Designing a minibinder against FliW

The site on flagellar assembly factor FliW, from a Deltaproteobacteria bacterium, posed a mixed chemical problem. It consisted largely of proline-rich loops, with hydrophobic side chains lying beside histidines, serines and arginines. A binder had to cover the greasy surface without stranding polar groups away from water.

The target sequence: MGEAARQAVAETVAVRSQRFGDYEVPAERILRFPEGLVGFPEARHFVLLDSSHPGSPFRYLLCLDLPELGFVVCDAAHVCPGYVADVPRPAEVPAEDLAVLALVTVPADPRQMTANLMAPLLVDCRSGRGRQVVLDTGRHPIRYPLLAPPATPA

The starting design, an 87-residue minibinder: SDFFAELAKQIESMSADEEKDTVTIKFKDGKVIEMPVEDAELFNAEGGAYYKLGLKLVESAGLKPRFQRALATIIALLLFAMEILNR

In silico complex, binder last:
């Protein structure tokens, strides 16, 4: 039985989201957050999906435990240079295997969209294990403007 | 729902400041985006469909290519955000 035959029987998980669409994801691609996210301790299994538009810096983080729970994320290195160096890296995870993601909020006026740099998501790309870490330095805003400076409110 | 047409109608002007190395979009409602070119470059939005639409919009501004690319990136991010809000 060759490697191709084993791959043909690989399990997939259906992900249905009214907001973000429908997906079939290999079970080995499921990310595990044993402690959940801040405010969502039951949200422990996720899939990280590219947006439907090539070249977008944004991806979707969809929860399997709470089917309508989903987030827009971006790679924090693409938002704030030098930020990743300030993030405490788990000693057992090499830097090249660590993804540092920021949760993105898109308000009604999209010119004011922000990334949460105070509480990044750290994903070990080898194991698929993730954790949300709160940085308590006072230097990392919850609402970091992606289109700086922010638009003047009407 | 044509997000590009909707966004294009909202833009009053686009400009660059070579001394500060920034780009600016002024909107008809009086709001302003001003962004360092180096911050726009970090998003790595080049090659996407929304970026290509952004380039078409900025061609008429007559700016140097570096500033055109930064403005096209900002436009691409706005188009993507409008798409997210419409989901």
């Amino acid at each position: 039985m060759g490697e191709a035959a084993r791959q043909a029987v690989a399990e997939t998980v259906a992900v249905r989201s009214q907001r973000f669409g429908d997906y079939e994801v290999p079970a080995e691609r499921i990310l595990r957050f044993p402690e959940g996210l801040v405010g969502f301790p039951e949200a422990r299994h996720f899939v990280l999906l590219d947006s439907s538009h090539p070249g977008s810096p944004f991806r979707y983080l969809l929860c399997l435990d709470l089917p309508e729970l989903g987030f827009v994320v971006c790679d924090a290195a693409h938002v704030c240079p030098g930020y990743v160096a300030d993030v405490p890296r788990p000693a057992e995870v090499p830097a090249e295997d660590l993804a540092v993601l920021a949760l993105v909020t898109v308000p009604a006026d999209p010119r004011q969209m922000t990334a949460n740099l105070m509480a990044p998501l750290l994903v070990d790309c080898r194991s698929g294990r993730g954790r949300q870490v709160v940085l308590d330095t006072g230097r990392h805003p919850i609402r970091y403007p992606l289109l700086a400076p922010p638009a003047t409110p009407a | 729902s044509d997000f590009f047409a909707e966004l294009a109608k909202q833009i009053e002007s686009m400009s660059a400041d070579e001394e500060k190395d920034t780009v600016t979009i002024k909107f008809k409602d009086g709001k302003v985006i001003e962004m360092p070119v180096e911050d726009a470059e970090l998003f790595n939005a080049e090659g996407g469909a929304y970026y290509k639409l952004g380039l078409k919009l900025v061609e008429s501004a007559g700016l140097k290519p570096r500033f055109q690319r930064a403005l096209a990136t900002i436009i691409a991010l706005l188009l993507f955000a409008m798409e997210i809000l419409n989901r």

Every structure here was computed, and effects on binding were estimated from the modelled interfaces rather than measured. Each candidate made substitutions in the working design, the best binder up to that point, and was compared with it.

1. The first candidate combined F27→D in strand 2 with L78→M in helix 4. F27 had rested against target R111, and L78 against target P110, R111 and L147. The pair was predicted to diminish binding severely. No reliable binding arrangement emerged, so neither substitution could be singled out.

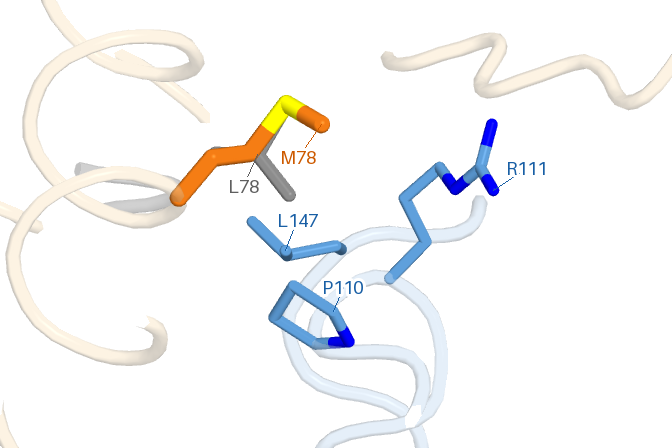
L78→M beside target P110, R111 and L147, with the old side chain gray, the new one orange and target residues blue. The close-ups each come from a single predicted structure, whose polar contacts are dashed; only those that persist from model to model count as bonds in the text.

2. F27→E and Y50→N replaced the rings touching target R111 and, from helix 3, target H53. This candidate was expected to be a far weaker binder, and it could not be placed on the target with confidence. Losing aromatic surface was a plausible cause.

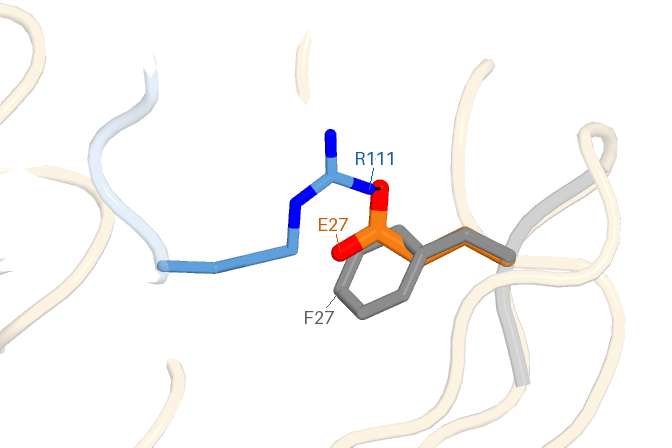
F27→E beside target R111.

3. P36→W put a large ring at a strand 3 position that had no consistent target contact. Predicted binding was essentially unchanged. The tryptophan reached target P149 and P150, but covering these prolines apparently offered little, and it was not kept.

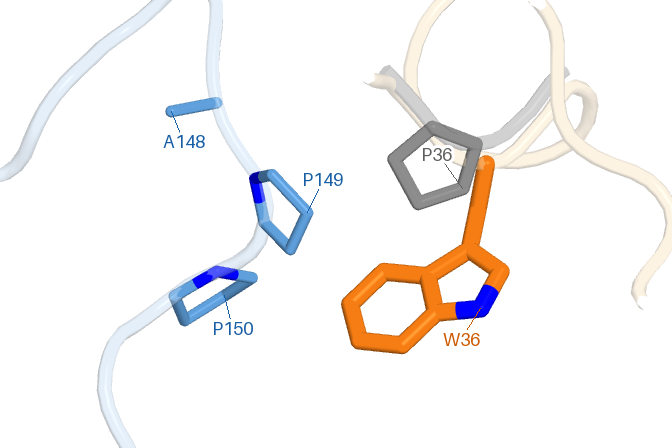
P36→W beside target A148, P149 and P150.

4. F27→Y added a hydroxyl to the ring against target R111, while L42→M altered a helix 2 residue touching target H78 and P81. Together they were predicted to impair binding. Both kept their partners, and methionine added target C80, so the contacts did not explain the decline.

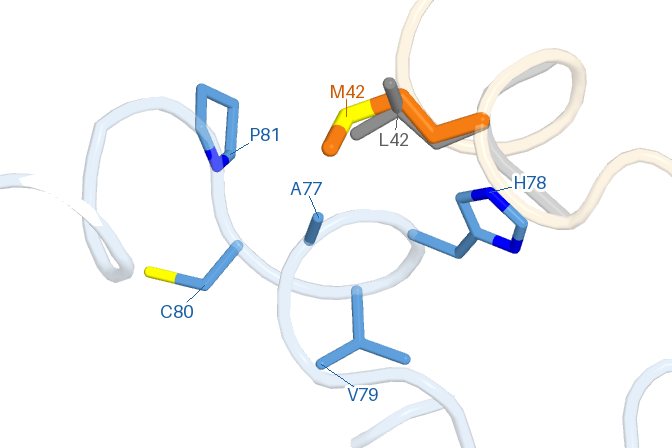
L42→M beside target A77 through P81.

5. In helix 4, L77→Y enlarged a side chain nestled among target P57, F58 and L147. A much weaker binder was predicted. Tyrosine traded target L147 for M113, while binder L42 and F43 lost target H78 and P57, respectively. The ring was probably too bulky and disturbed the neighboring fit.

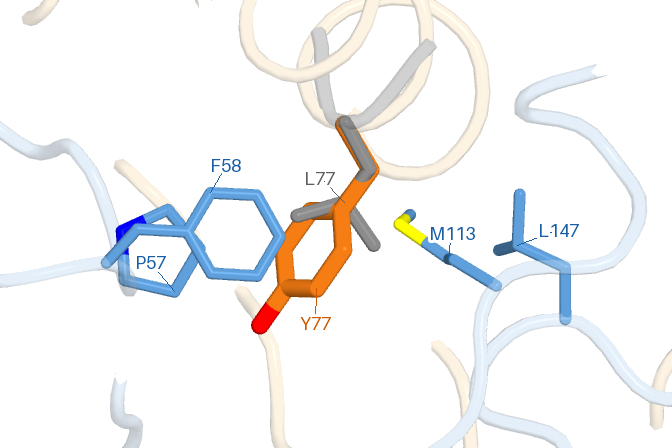
L77→Y among target P57, F58, M113 and L147.

6. E34→D shortened a strand 3 residue that grazed target A148 and P149. With it, R87→V replaced the terminal arginine, which touched target Y60 and hydrogen-bonded to the backbone of target F20. Binding was expected to stay about level, and neither was retained. Valine lay against F20, perhaps offsetting the lost bond.

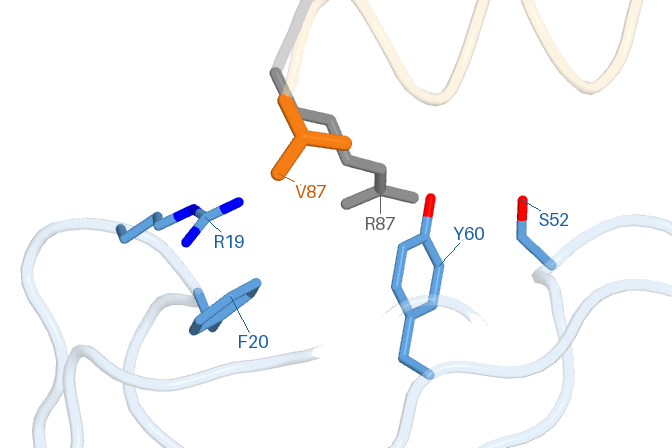
R87→V near target R19, F20, S52 and Y60.

7. I33→L and E34→V changed neighbors in strand 3, the first resting on target R111 and L147, the second skimming target A148 and P149. The prediction hardly moved, and the working design stood. Both positions kept their contacts, suggesting that leucine could fill isoleucine's role.

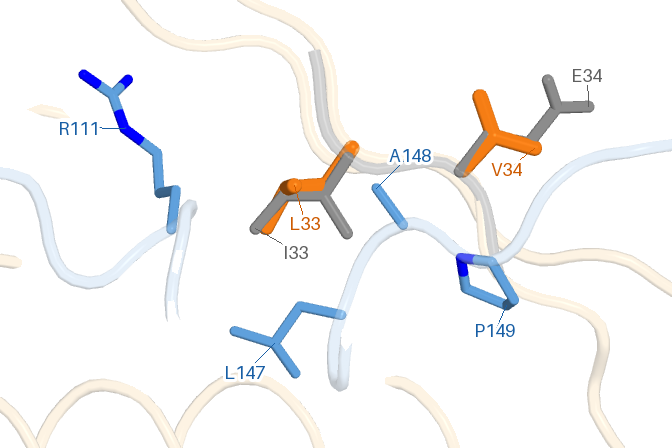
I33→L and E34→V beside target R111, L147, A148 and P149.

8. M35→R in strand 3 came with F43→V in helix 2. Methionine had touched target L147, and phenylalanine target P57 and L146. This was expected to be a comparable binder and was set aside. Arginine hydrogen-bonded to the target backbone at L146 and L147, whereas valine only brushed target G55. A gain and a loss may have cancelled.

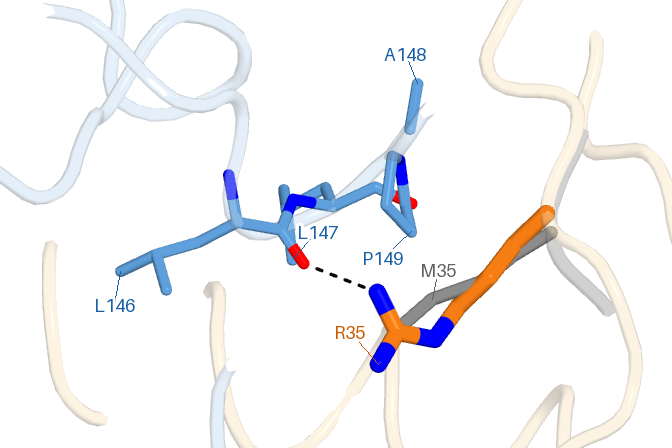
M35→R beside target L146 through P149.

9. K31→V and P36→A both fell in strand 3. Lysine had formed a salt bridge with target D109 while lying against the positively charged target R111; proline had no regular partner. The pair was predicted to boost binding and became the working design. Valine still touched R111, and alanine made no lasting contact. Relieving charge repulsion may have outweighed losing the salt bridge, although neither substitution was tested alone.

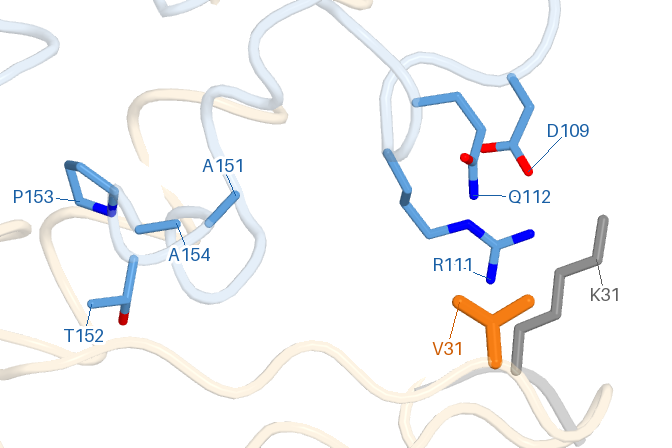
K31→V near target D109, R111 and Q112.

10. I33→T was paired with L85→E in helix 4. Isoleucine had contacted target R111 and L147, and leucine target V106, P107, A108 and P110. The combination was predicted to impair binding greatly. Threonine lost R111, and glutamate lost both prolines. Placing a charge against this nonpolar loop was probably costly, though threonine may have shared the blame.

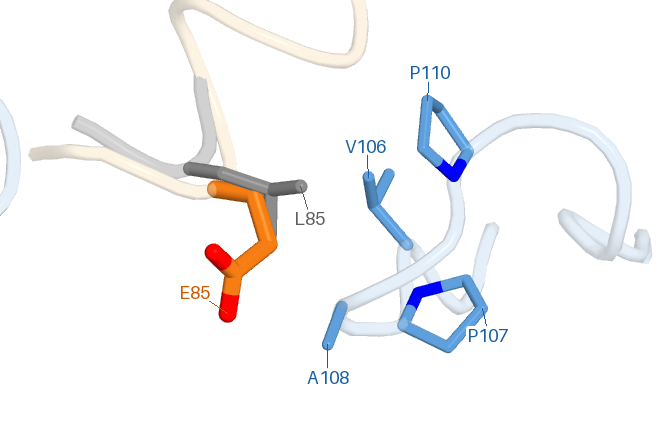
L85→E beside target V106, P107, A108 and P110.

11. I33→M and I84→L preserved hydrophobicity while changing shape. I33 had lain against target R111 and L147, and I84, in helix 4, against target F58, Y60, V72 and V106. The result was expected to be a far weaker binder. Methionine kept its partners, while leucine lost V106. Side-chain branching may have mattered, but so small a contact change did not fully explain the drop.

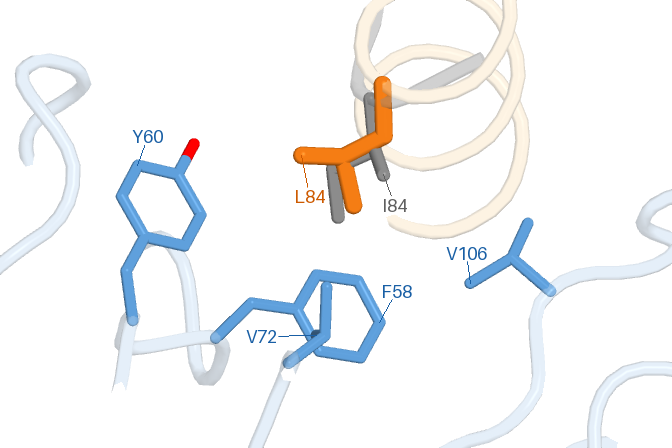
I84→L among target F58, Y60, V72 and V106.

12. N44→G removed a loop side chain in glancing contact with target G55. It was predicted to leave binding much as it was and was not adopted. Glycine remained just as marginal, suggesting that the asparagine contributed little.

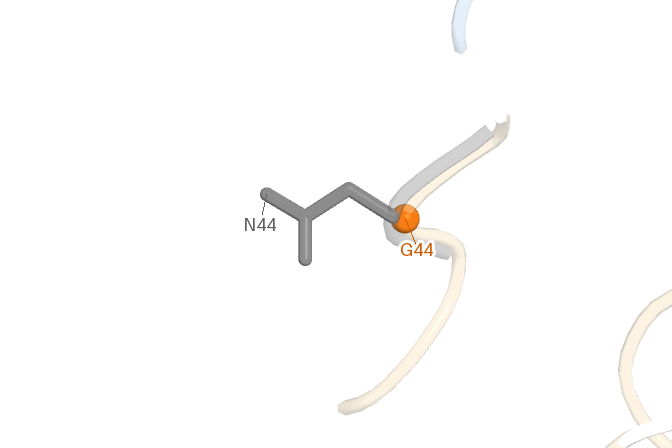
N44→G, with no target residue near enough to be drawn.

13. F27→H set a smaller, more polar ring where phenylalanine had met target R111. This single substitution was predicted to diminish binding. Histidine still met R111, but binder F80 lost target G55, and binder E83 no longer rested against target H53. Phenylalanine may have supported the surrounding interface better.

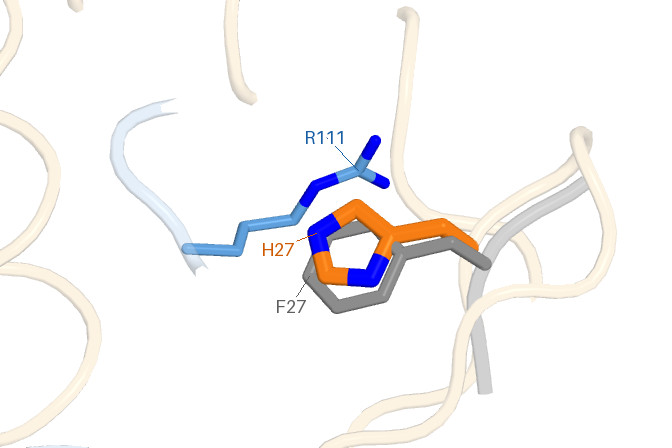
F27→H beside target R111.

14. L42→R replaced the helix 2 leucine lying against target H78 and P81. It was predicted to improve binding and joined V31 and A36 in the working design. Arginine kept both contacts and gained a backbone hydrogen bond with H78. Its long stem probably preserved the packing while its charged tip could remain in water.

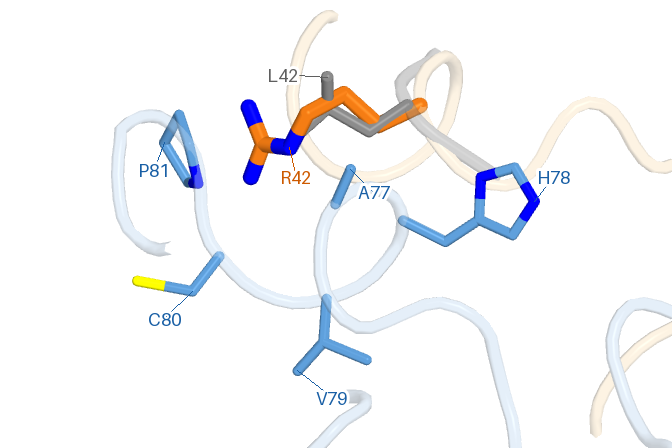
L42→R beside target A77 through P81.

15. F27→E and E34→V changed the ring against target R111 and the glutamate at the fringe of target A148 through P150. They were predicted to diminish binding sharply. E27 formed a salt bridge with R111 and V34 settled against P149, but binder I33 lost target L147 and binder R42 lost its hydrogen bond. Since E34→V had been tolerated in candidate 7, removing phenylalanine was the likelier cause.

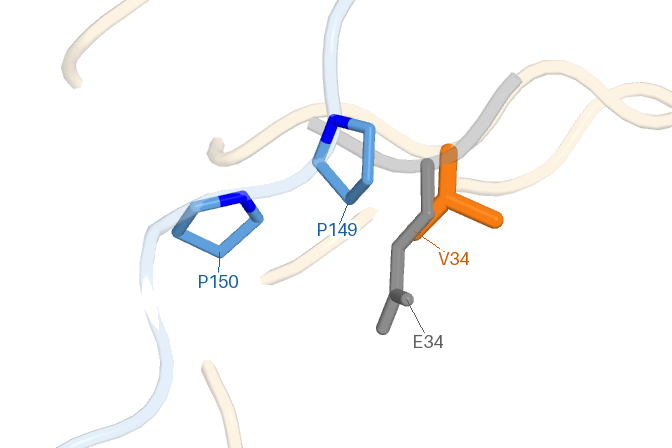
E34→V beside target P149 and P150.

16. F43→Y altered a ring touching target P57, H78, V79 and L146, while F80→E replaced a helix 4 ring spanning target H53 and G55 through F58. Predicted binding was similar, so neither was carried forward. Tyrosine added a hydrogen bond to the L146 backbone, and glutamate hydrogen-bonded to target S51 and S56. Reduced packing at position 80 and lost hydrogen bonds from binder R42 and R87 may have balanced those gains.

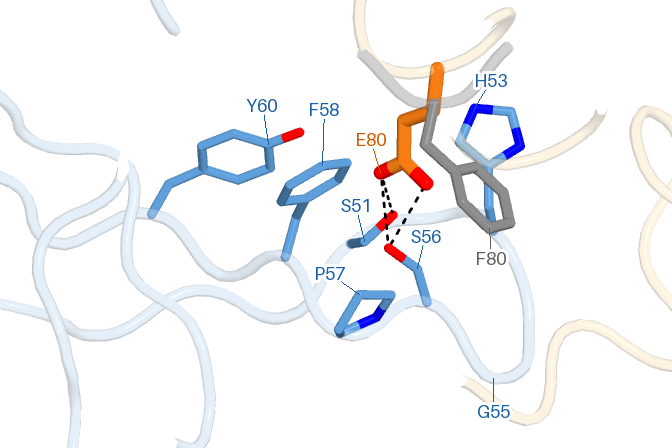
F80→E near target S51, H53, S56 and F58.

The best design overall carried K31→V, P36→A and L42→R, and was expected to be a much stronger binder than the start, with a confidently modelled interface.

Its sequence: SDFFAELAKQIESMSADEEKDTVTIKFKDGVVIEMAVEDAERFNAEGGAYYKLGLKLVESAGLKPRFQRALATIIALLLFAMEILNR

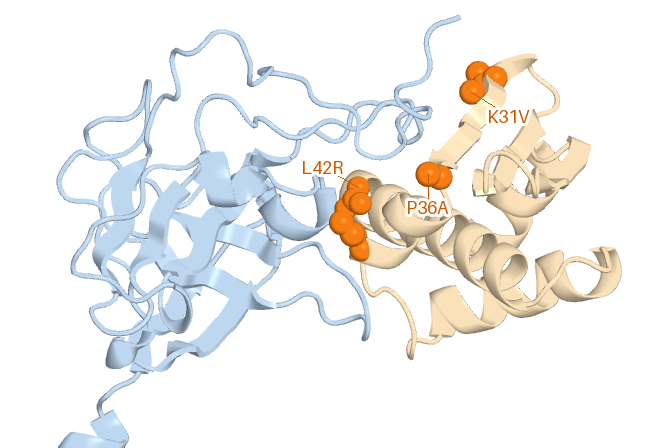
The final complex, with the target pale blue, the binder pale orange and the side chains changed by K31→V, P36→A and L42→R as orange spheres.

The predictions favored a closely fitted hydrophobic face on binder helix 4: L77 against target P57 and F58, L78 against target P110, R111 and L147, I84 against target F58, Y60 and V72, and L85 along the target's V106 to P110 loop. Tyrosine at position 77 fared badly alone, while changes at 78, 84 and 85 fared badly in pairs, leaving their individual costs uncertain.

Around target R111, the predictions favored nonpolar binder residues: phenylalanine at 27, valine at 31 (tested only with A36), and isoleucine or leucine at 33. Arginine suited position 42, beside target H78 and P81. Binder positions 34, 36 and 44 were permissive, and 35, 43, 80 and 87 accepted paired changes that offered replacement contacts. The models argued against extra bulk at 77, probably against charge at 85, and most consistently against replacing F27, even to gain a salt bridge.